# Minibinder variants against an MmyB-like regulator

The target is the MmyB-like transcription regulator ligand binding domain-containing protein from Actinomycetes.

Target sequence: MPGLRRDEVAMLAGISTDYYVRLEQGRERSLSQSVLDGLATALLLDRTAARHLRMLATGEPADEGEPDPSRLSAVRVLLGALTVPALLVNRRLDVVAANTFGTRLHAGLQHRENYARMVFLSPGAREFFTEWPELAECVVASLRAATGTPGLADLVGELAVASAEFSTAWARHGLYEKALDHKLLRHPVAGSLTFDQHVLELPRTGGHRIWAYYPADEATSAALGRLAGYADHS

Starting minibinder sequence: PSPRERRDQMLMRAFRQAAASFLYIIRGAESVEEADELFADFVELYRYVRDELADEDLIREADEYYEEVKRAYEERRRELMQ

Predicted structure:
């Protein structure tokens, strides 16, 4: 039950208190998607109110609801056909599916059903994700962009209670200008891995995306071969 | 390139890889039923990808991959029926 002070709302939304006060005073401004999402989350707006707020600010309807089962069927076929590690994730960063390589790549981590939990709550995440601080900021930005999605507020609350690092990043997050284009990983079996990560937005799937991890060098390509063989021998 | 163009390029990159995978797997199918199922999966993927592309050159390229996989499927199916 929030009786949040102005400074607390601003902190949770990732904006300055002065900026939030100007918004409350009815000054008209164009708001970024990140700010709108942060405000909706900080004010615990329900899904309808958050969608309405985004529509007012951007003029575009949010991509909503569960996708057509036939479109997800085609997307799962694509996922299974890729020969690089790949995950199918939704707006809450739930890992809806993974191909064999994707499963083996993340097998050493806990909480593999949700990428934000994997990053913030899995023991060993900081060793596995060698660029952990940058990844953590990207994850927070992704969750802020998903404001209004059913279940998101519960996930954010869980992470904030369970992880001081998440709570701090969530409170401080402002506009994020760059995505992390590649992943440097330290895999317990395959060793050091360098990927160019591609995020494939999937039109008309309710905000599902494929995260595909393309090897950036020959050493990583060779290591993937060993990873696939290892999974089959366990 | 616009966000839509970048997305189409990335979708097409994934489709090219999938087409190569299906080509290999279909040529190794061990029964007519297996070949038929593999090709049905590929057609479902191709239709999704084709519907989402806007660039006529990319659509043409996707159609060329479809025809290549289709030819491999028809050839393998004939082999398995002999």
């Amino acid at each position: 039950m929030p009786g949040l002070r102005r400074d607390e709302v601003a902190m949770l939304a990732g904006i300055s208190t002065d900026y939030y006060v100007r918004l409350e005073q009815g000054r008209e401004r164009s708001l970024s998607q990140s700010v709108l999402d942060g405000l909706a989350t900080a004010l615990l707006l329900d899904r309808t109110a958050a969608r309405h707020l985004r529509m007012l600010a951007t003029g575009e309807p949010a991509d909503e609801g569960e996708p057509d089962p036939s479109r997800l069927s085609a997307v799962r076929v694509l996922l299974g056909a890729l020969t690089v590690p790949a995950l199918l994730v939704n707006r809450r960063l739930d890992v809806v599916a993974a191909n064999t390589f994707g499963t083996r790549l993340h097998a050493g981590l806990q909480h593999r059903e949700n990428y934000a939990r994997m990053v913030f709550l899995s023991p060993g995440a900081r060793e596995f994700f060698t660029e952990w601080p940058e990844l953590a900021e990207c994850v927070v930005a992704s969750l802020r962009a998903a404001t209004g999605t059913p279940g998101l507020a519960d996930l954010v609350g869980e992470l904030a209670v369970a992880s001081a690092e998440f709570s701090t990043a969530w409170a401080r997050h402002g506009l994020y200008e760059k995505a992390l284009d590649h992943k440097l990983l330290r895999h317990p079996v395959a060793g050091s891995l360098t990927f160019d990560q591609h995020v494939l937005e999937l039109p008309r799937t309710g905000g599902h995306r494929i995260w595909a991890y393309y090897p950036a060098d020959e050493a990583t390509s060779a290591a993937l071969g060993r990873l696939a063989g290892y999974a089959d021998h366990s | 390139p616009s966000p839509r163009e970048r997305r189409d390029q990335m979708l097409m990159r994934a489709f090219r890889q999938a087409a190569a995978s299906f080509l290999y797997i279909i040529r190794g199918a061990e029964s007519v039923e297996e070949a038929d199922e593999l090709f049905a999966d590929f057609v479902e993927l191709y239709r999704y990808v084709r519907d989402e592309l806007a660039d006529e050159d990319l659509i043409r390229e996707a159609d060329e991959y479809y025809e290549e996989v289709k030819r491999a499927y028809e050839e393998r199916r004939r082999e398995l029926m002999q």

All structures and outcomes here are computed predictions, and none has been measured.

## 1. Gln17Ile/Glu44Val

The Gln17Ile/Glu44Val mutant probably binds far less strongly than the starting design, which serves as the template. In the template, Gln17 hydrogen-bonds to target Thr83, and Glu44 to target Ser73. Neither aliphatic replacement can form such a bond, which may explain the loss, but the mutant cannot be placed reliably on the target.

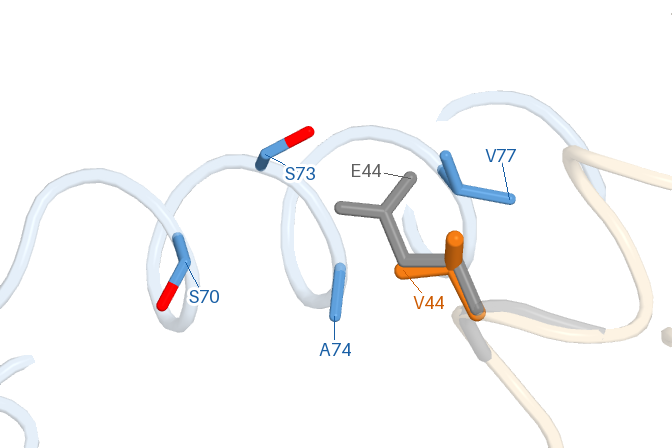
Glu44Val is overlaid on the template pose, with the old side chain gray, the new one orange, and target Ser70, Ser73, Ala74 and Val77 blue. These views use one predicted model apiece and draw its polar contacts as dashes; the description keeps to bonds found in a majority of the models.

## 2. Arg7Leu/Glu52Gln

When Arg7Leu/Glu52Gln is introduced, the predicted complex is much weaker. In the template, Arg7 rests against target Pro203, and Glu52 forms salt bridges with target Arg71 and Arg204. Removing the charge that pairs with these arginines is a plausible cause, although the edits are not separated and the mutant's pose is uncertain.

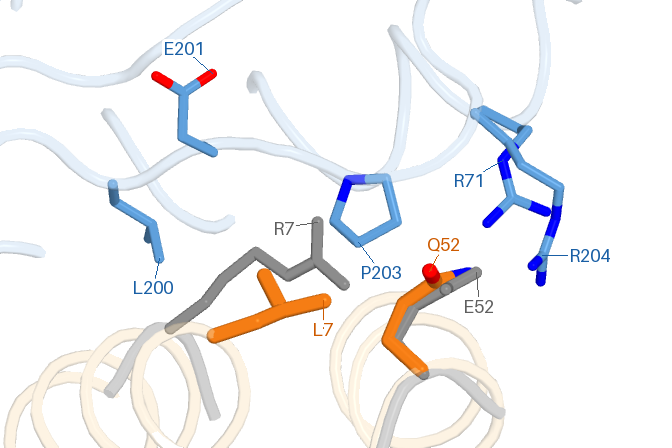
Arg7Leu/Glu52Gln is overlaid on the template pose near target Arg71, Leu200, Pro203 and Arg204.

## 3. Ile25Lys/Arg47Leu

With Ile25Lys/Arg47Leu, the modelled interaction is reinforced, and this mutant becomes the template. Neither original residue contacts the target consistently, whereas Lys25 grazes target Gly80 and Leu47 lies against target Ala40. Binder Arg7 also reaches target Leu200, while binder Ser21 loses its hydrogen bond to the target's Ala81 backbone. Added nonpolar contact may help, but neither edit can be credited alone.

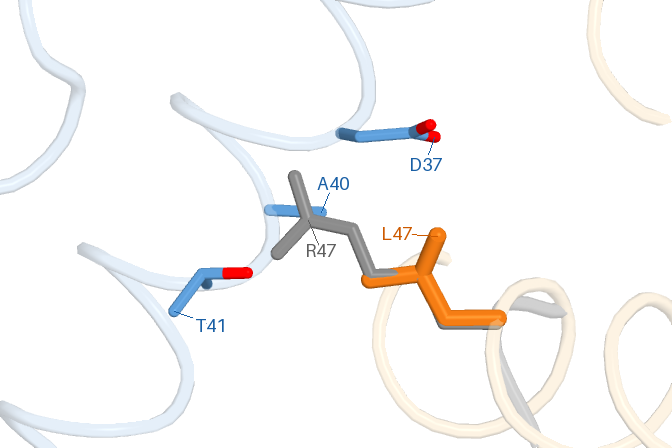
Arg47Leu is shown near target Asp37, Ala40 and Thr41, with the old binder overlaid on the new pose.

## 4. Met10Val

For Met10Val, the prediction is sharply reduced binding, so the template is retained. Met10 lies across target strand residues His198 and Leu200, whereas valine makes no lasting contact, presumably because it is too short. The binder shifts, its Arg7 leaving target Leu200 and Pro203, and its Gln17 leaving target Leu82.

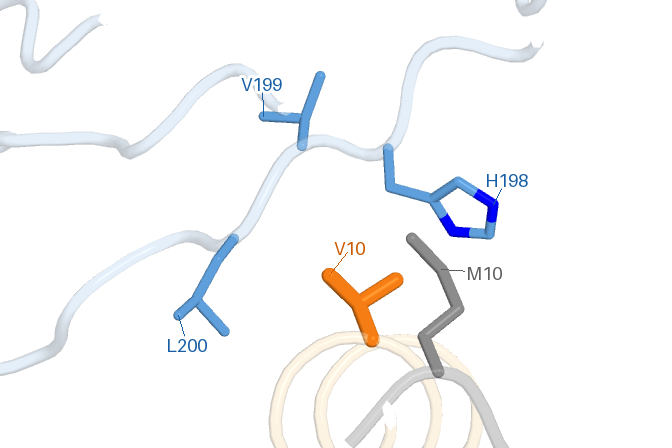
Met10Val is shown with target His198, Val199 and Leu200.

## 5. Ala14Leu

The Ala14Leu mutant probably binds far more strongly and becomes the template. Alanine touches only Leu78 of the target, while leucine also reaches Leu82 and Tyr214, apparently filling a hydrophobic space. As the pose adjusts, binder Gln17 exchanges its hydrogen bond to target Thr83 for one to Tyr214. Binder Ser21 and Val43 gain packing against target Ala81 and Leu45, respectively.

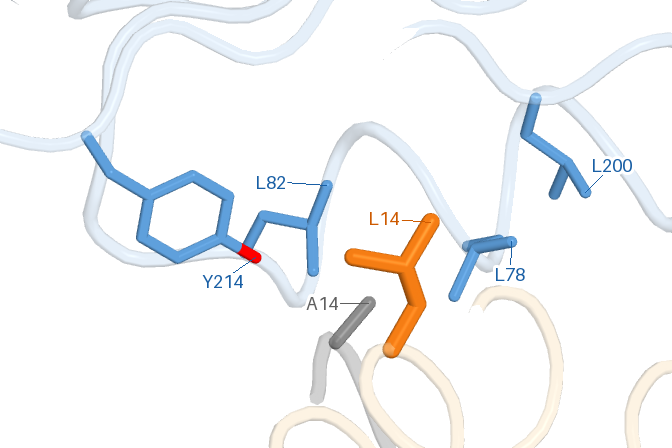
Ala14Leu is shown with target Leu78, Leu82, Leu200 and Tyr214.

## 6. Arg7Phe/Arg13Phe

When Arg7Phe/Arg13Phe is introduced, the predicted complex is tighter, and both edits enter the template. Phe7 keeps the arginine's contacts with target Leu200 and Pro203. Phe13 sits against target His198 and Tyr214, where Arg13 only brushes His198, and binder Leu14 gains target Ile210. Aromatic rings may suit these nonpolar and aromatic partners better than charged side chains do, though their separate contributions are unknown.

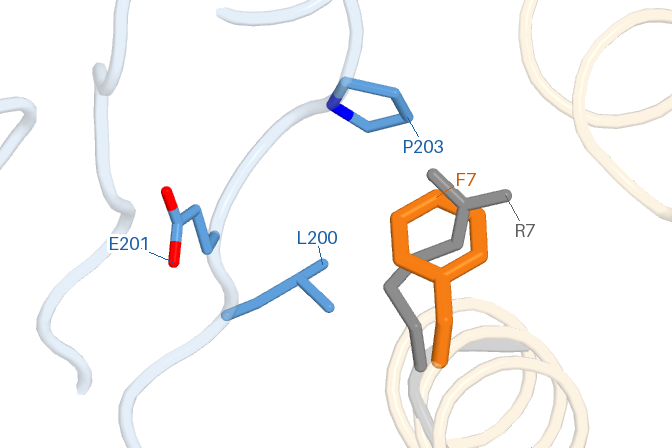
Arg7Phe is shown near target Leu200, Glu201 and Pro203, with the old binder overlaid on the new pose.

## 7. Tyr48Leu

Due to Tyr48Leu, the computed interaction is undermined, and the edit is dropped. Tyr48, on the binder's second helix, covers target helix residues Arg71, Ala74 and Val75. Leucine keeps the first two but misses Val75, and binder Gln17 loses contact with target Leu82. This surface seems to favor a larger side chain.

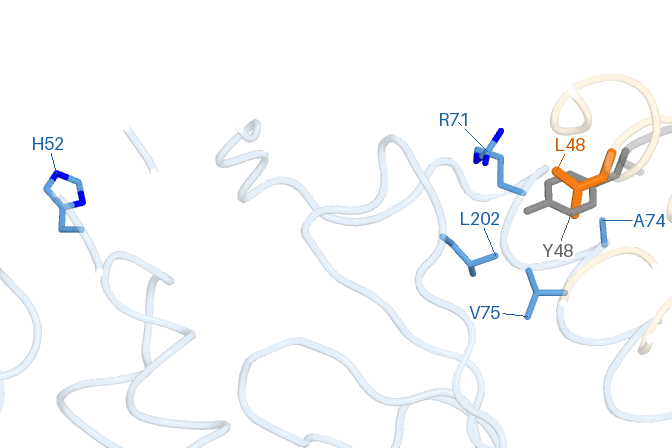
Tyr48Leu is shown with target Arg71, Ala74 and Val75.

## 8. Leu11Phe

For Leu11Phe, the prediction is essentially unchanged binding, and the template keeps leucine. Both side chains contact target Leu200 from the binder's first helix. The ring finds no additional partner, which may be why its bulk brings no benefit.

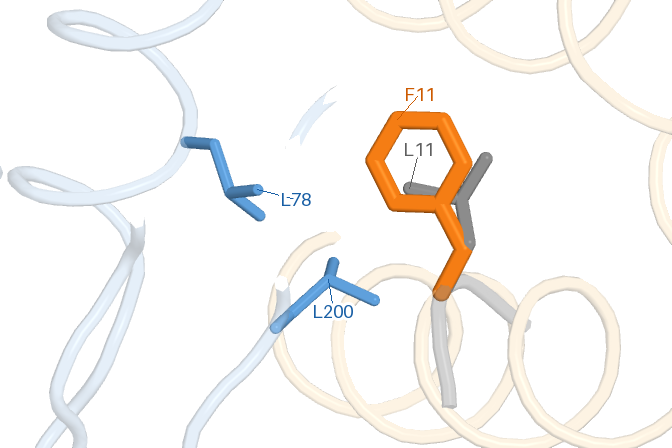
Leu11Phe is shown with target Leu78 and Leu200.

## 9. Ala40Ser/Asp41Glu

The Ala40Ser/Asp41Glu mutant probably binds about as strongly as the template and is not carried forward. Binder Ala40 only skims target Arg47, and serine has no consistent partner. Either acid at binder position 41 leans on target Val77, so the local packing changes little despite a shift in pose.

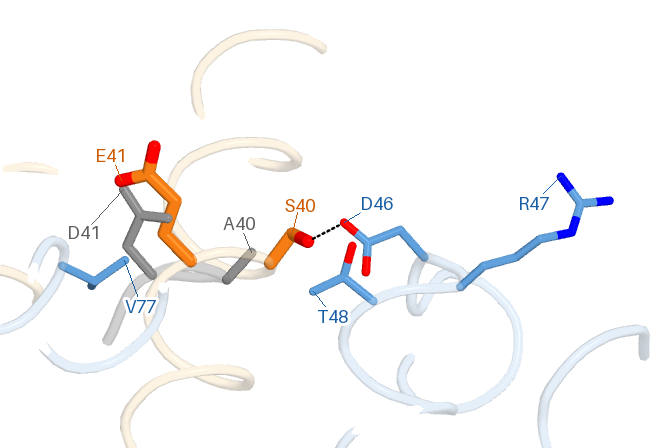
Ala40Ser/Asp41Glu is shown with target Asp46, Arg47, Thr48 and Val77.

## 10. Met10Tyr/Tyr48Trp

When Met10Tyr/Tyr48Trp is introduced, the predicted complex is about as tight, and the template stands. Tyr10, unlike valine, preserves the contacts with target His198 and Leu200. In a shifted pose, Trp48 retains target Ala74 and Val75 and trades Arg71 for Leu78 and Leu202. Both sites appear to accept large rings, although opposing effects could cancel.

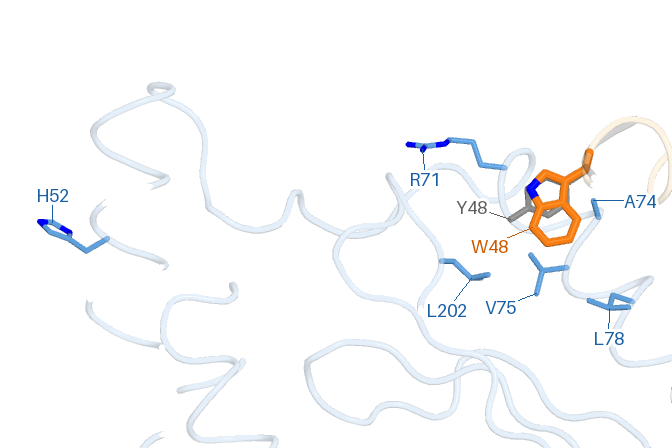
Tyr48Trp is shown with target Arg71, Ala74, Val75, Leu78 and Leu202.

## 11. Glu44His/Leu45Trp

With Glu44His/Leu45Trp, the modelled interaction is severely undermined, and neither edit is kept. His44 still touches target Ser73 and Ala74 but lacks the glutamate's hydrogen bond to Ser73. Trp45 keeps target Leu78 and exchanges Val77 for Ala74.

The binder moves, so that its Gln17 loses target Leu82 and the hydrogen bond to Tyr214, and its Tyr48 loses target Val75. The missing bonds, the tryptophan's bulk or both may outweigh a new hydrogen bond from binder Lys25 to the target's Gly80 backbone.

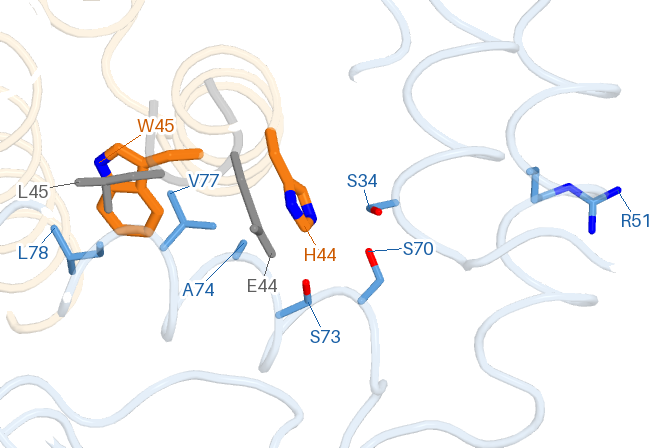
Glu44His/Leu45Trp is shown with target Ser73, Ala74, Val77 and Leu78.

## 12. Ser21Thr

For Ser21Thr, the prediction is no appreciable effect on binding, and serine stays. In the current template, Ser21 touches target Ala81 and again hydrogen-bonds to its backbone. Threonine preserves the hydroxyl and both interactions, even as the pose moves.

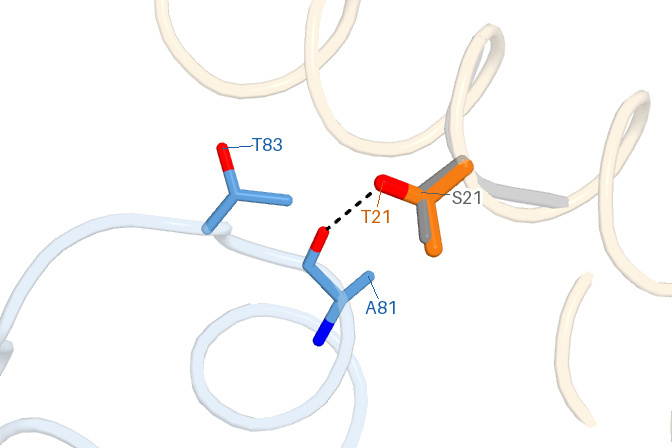
Ser21Thr is shown near target Ala81 and Thr83, with the old binder overlaid on the new pose.

## 13. Phe13Val/Leu45Pro

The Phe13Val/Leu45Pro mutant probably binds far less strongly and is discarded. Val13 retains target Tyr214 but loses His198. Pro45 still meets target Val77 and Leu78, yet the pose shifts, and binder Asp41 and Glu44 lose packing against target Val77 and Ser73, respectively. Proline may distort the second helix, though the lost ring at position 13 could also contribute.

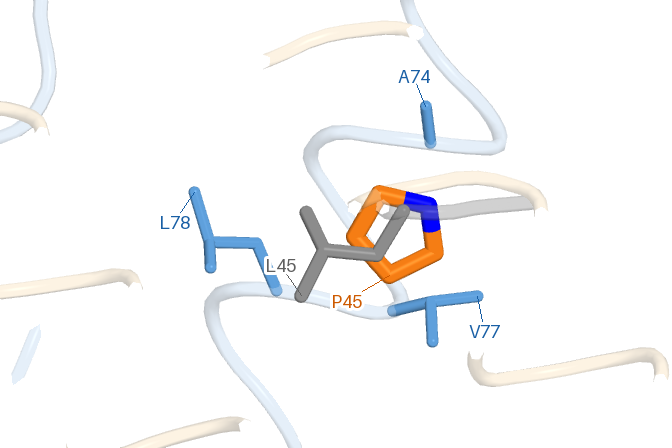
Leu45Pro is shown with target Ala74, Val77 and Leu78.

## 14. Tyr66Trp

When Tyr66Trp is introduced, the complex is expected to be about as tight, so the template is unchanged. The pose shifts, but neither ring at this position on the binder's third helix engages the target consistently.

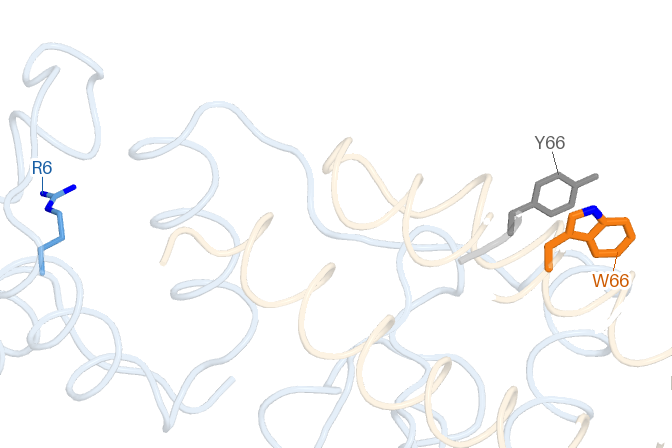
Tyr66Trp is shown with target Arg6.

## 15. Lys25Ile/Arg77Lys

With Lys25Ile/Arg77Lys, the computed strength of the interaction is undisturbed despite a shifted pose, and the template is retained. Restoring Ile25 removes only a glancing contact with target Gly80, and binder position 77 has no regular target partner in either form. This suggests, without isolating it, that Arg47Leu is the more useful edit in mutant 3.

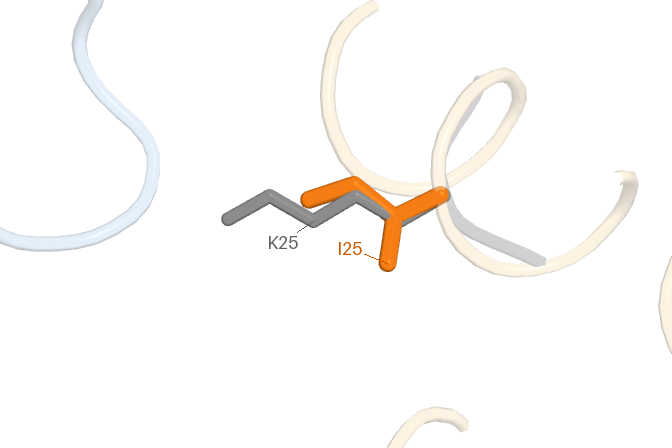
Lys25Ile is shown with the old binder overlaid on the new pose and no target residue near enough to draw.

## 16. Asp51Asn

For Asp51Asn, the prediction is little change in binding, and the template keeps aspartate. The pose moves, but neither residue at this second-helix position holds a persistent target contact, so the charge appears dispensable.

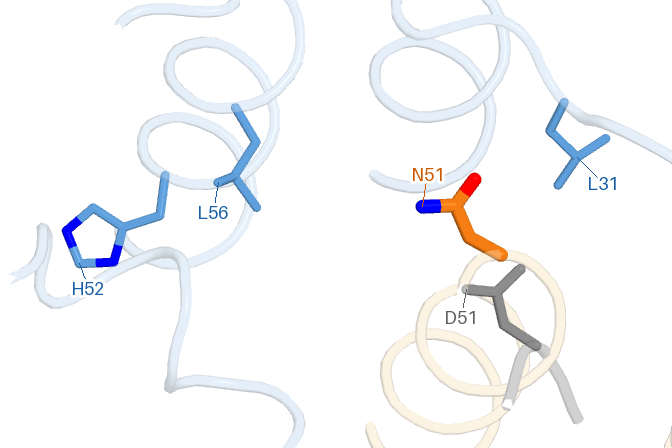
Asp51Asn is shown with target Leu31, His52 and Leu56.

## The best design and what the target favors

The best design carries Arg7Phe/Arg13Phe/Ala14Leu/Ile25Lys/Arg47Leu. Its interface is modelled with confidence, and it is predicted to bind far more strongly than the starting design.

Final sequence: PSPRERFDQMLMFLFRQAAASFLYKIRGAESVEEADELFADFVELYLYVRDELADEDLIREADEYYEEVKRAYEERRRELMQ

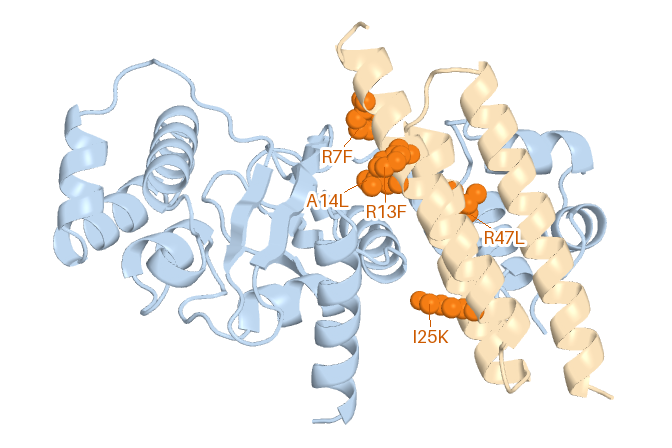
The final complex is shown with the target pale blue, the binder pale orange and the side chains that differ from the start as orange spheres.

On the binder's first helix, the predictions favor a broad hydrophobic face. Leu14, against target Leu78, Leu82 and Ile210, has the clearest support. Phe7 and Phe13 are favored as a pair, covering target Leu200, Pro203, His198 and Tyr214. Binder position 10 appears to need the reach of methionine or tyrosine, while position 11 accepts leucine or phenylalanine. Beside this face, binder Gln17 hydrogen-bonds to target Tyr214, and serine or threonine at position 21 to the target's Ala81 backbone.

On the second helix, the predictions favor a large aromatic residue at position 48, over target Ala74 and Val75. Paired edits lend less direct support to binder Leu47, to Leu45 against target Val77 and Leu78, to Glu44 bonded to target Ser73, and to Glu52 paired with target Arg71 and Arg204.

The predictions argue against shortening binder residues 10 or 48. With less certainty about the individual edits, they also disfavor valine at 13, proline or tryptophan at 45, and removal of the hydrogen bonds and salt bridges at 17, 44 and 52.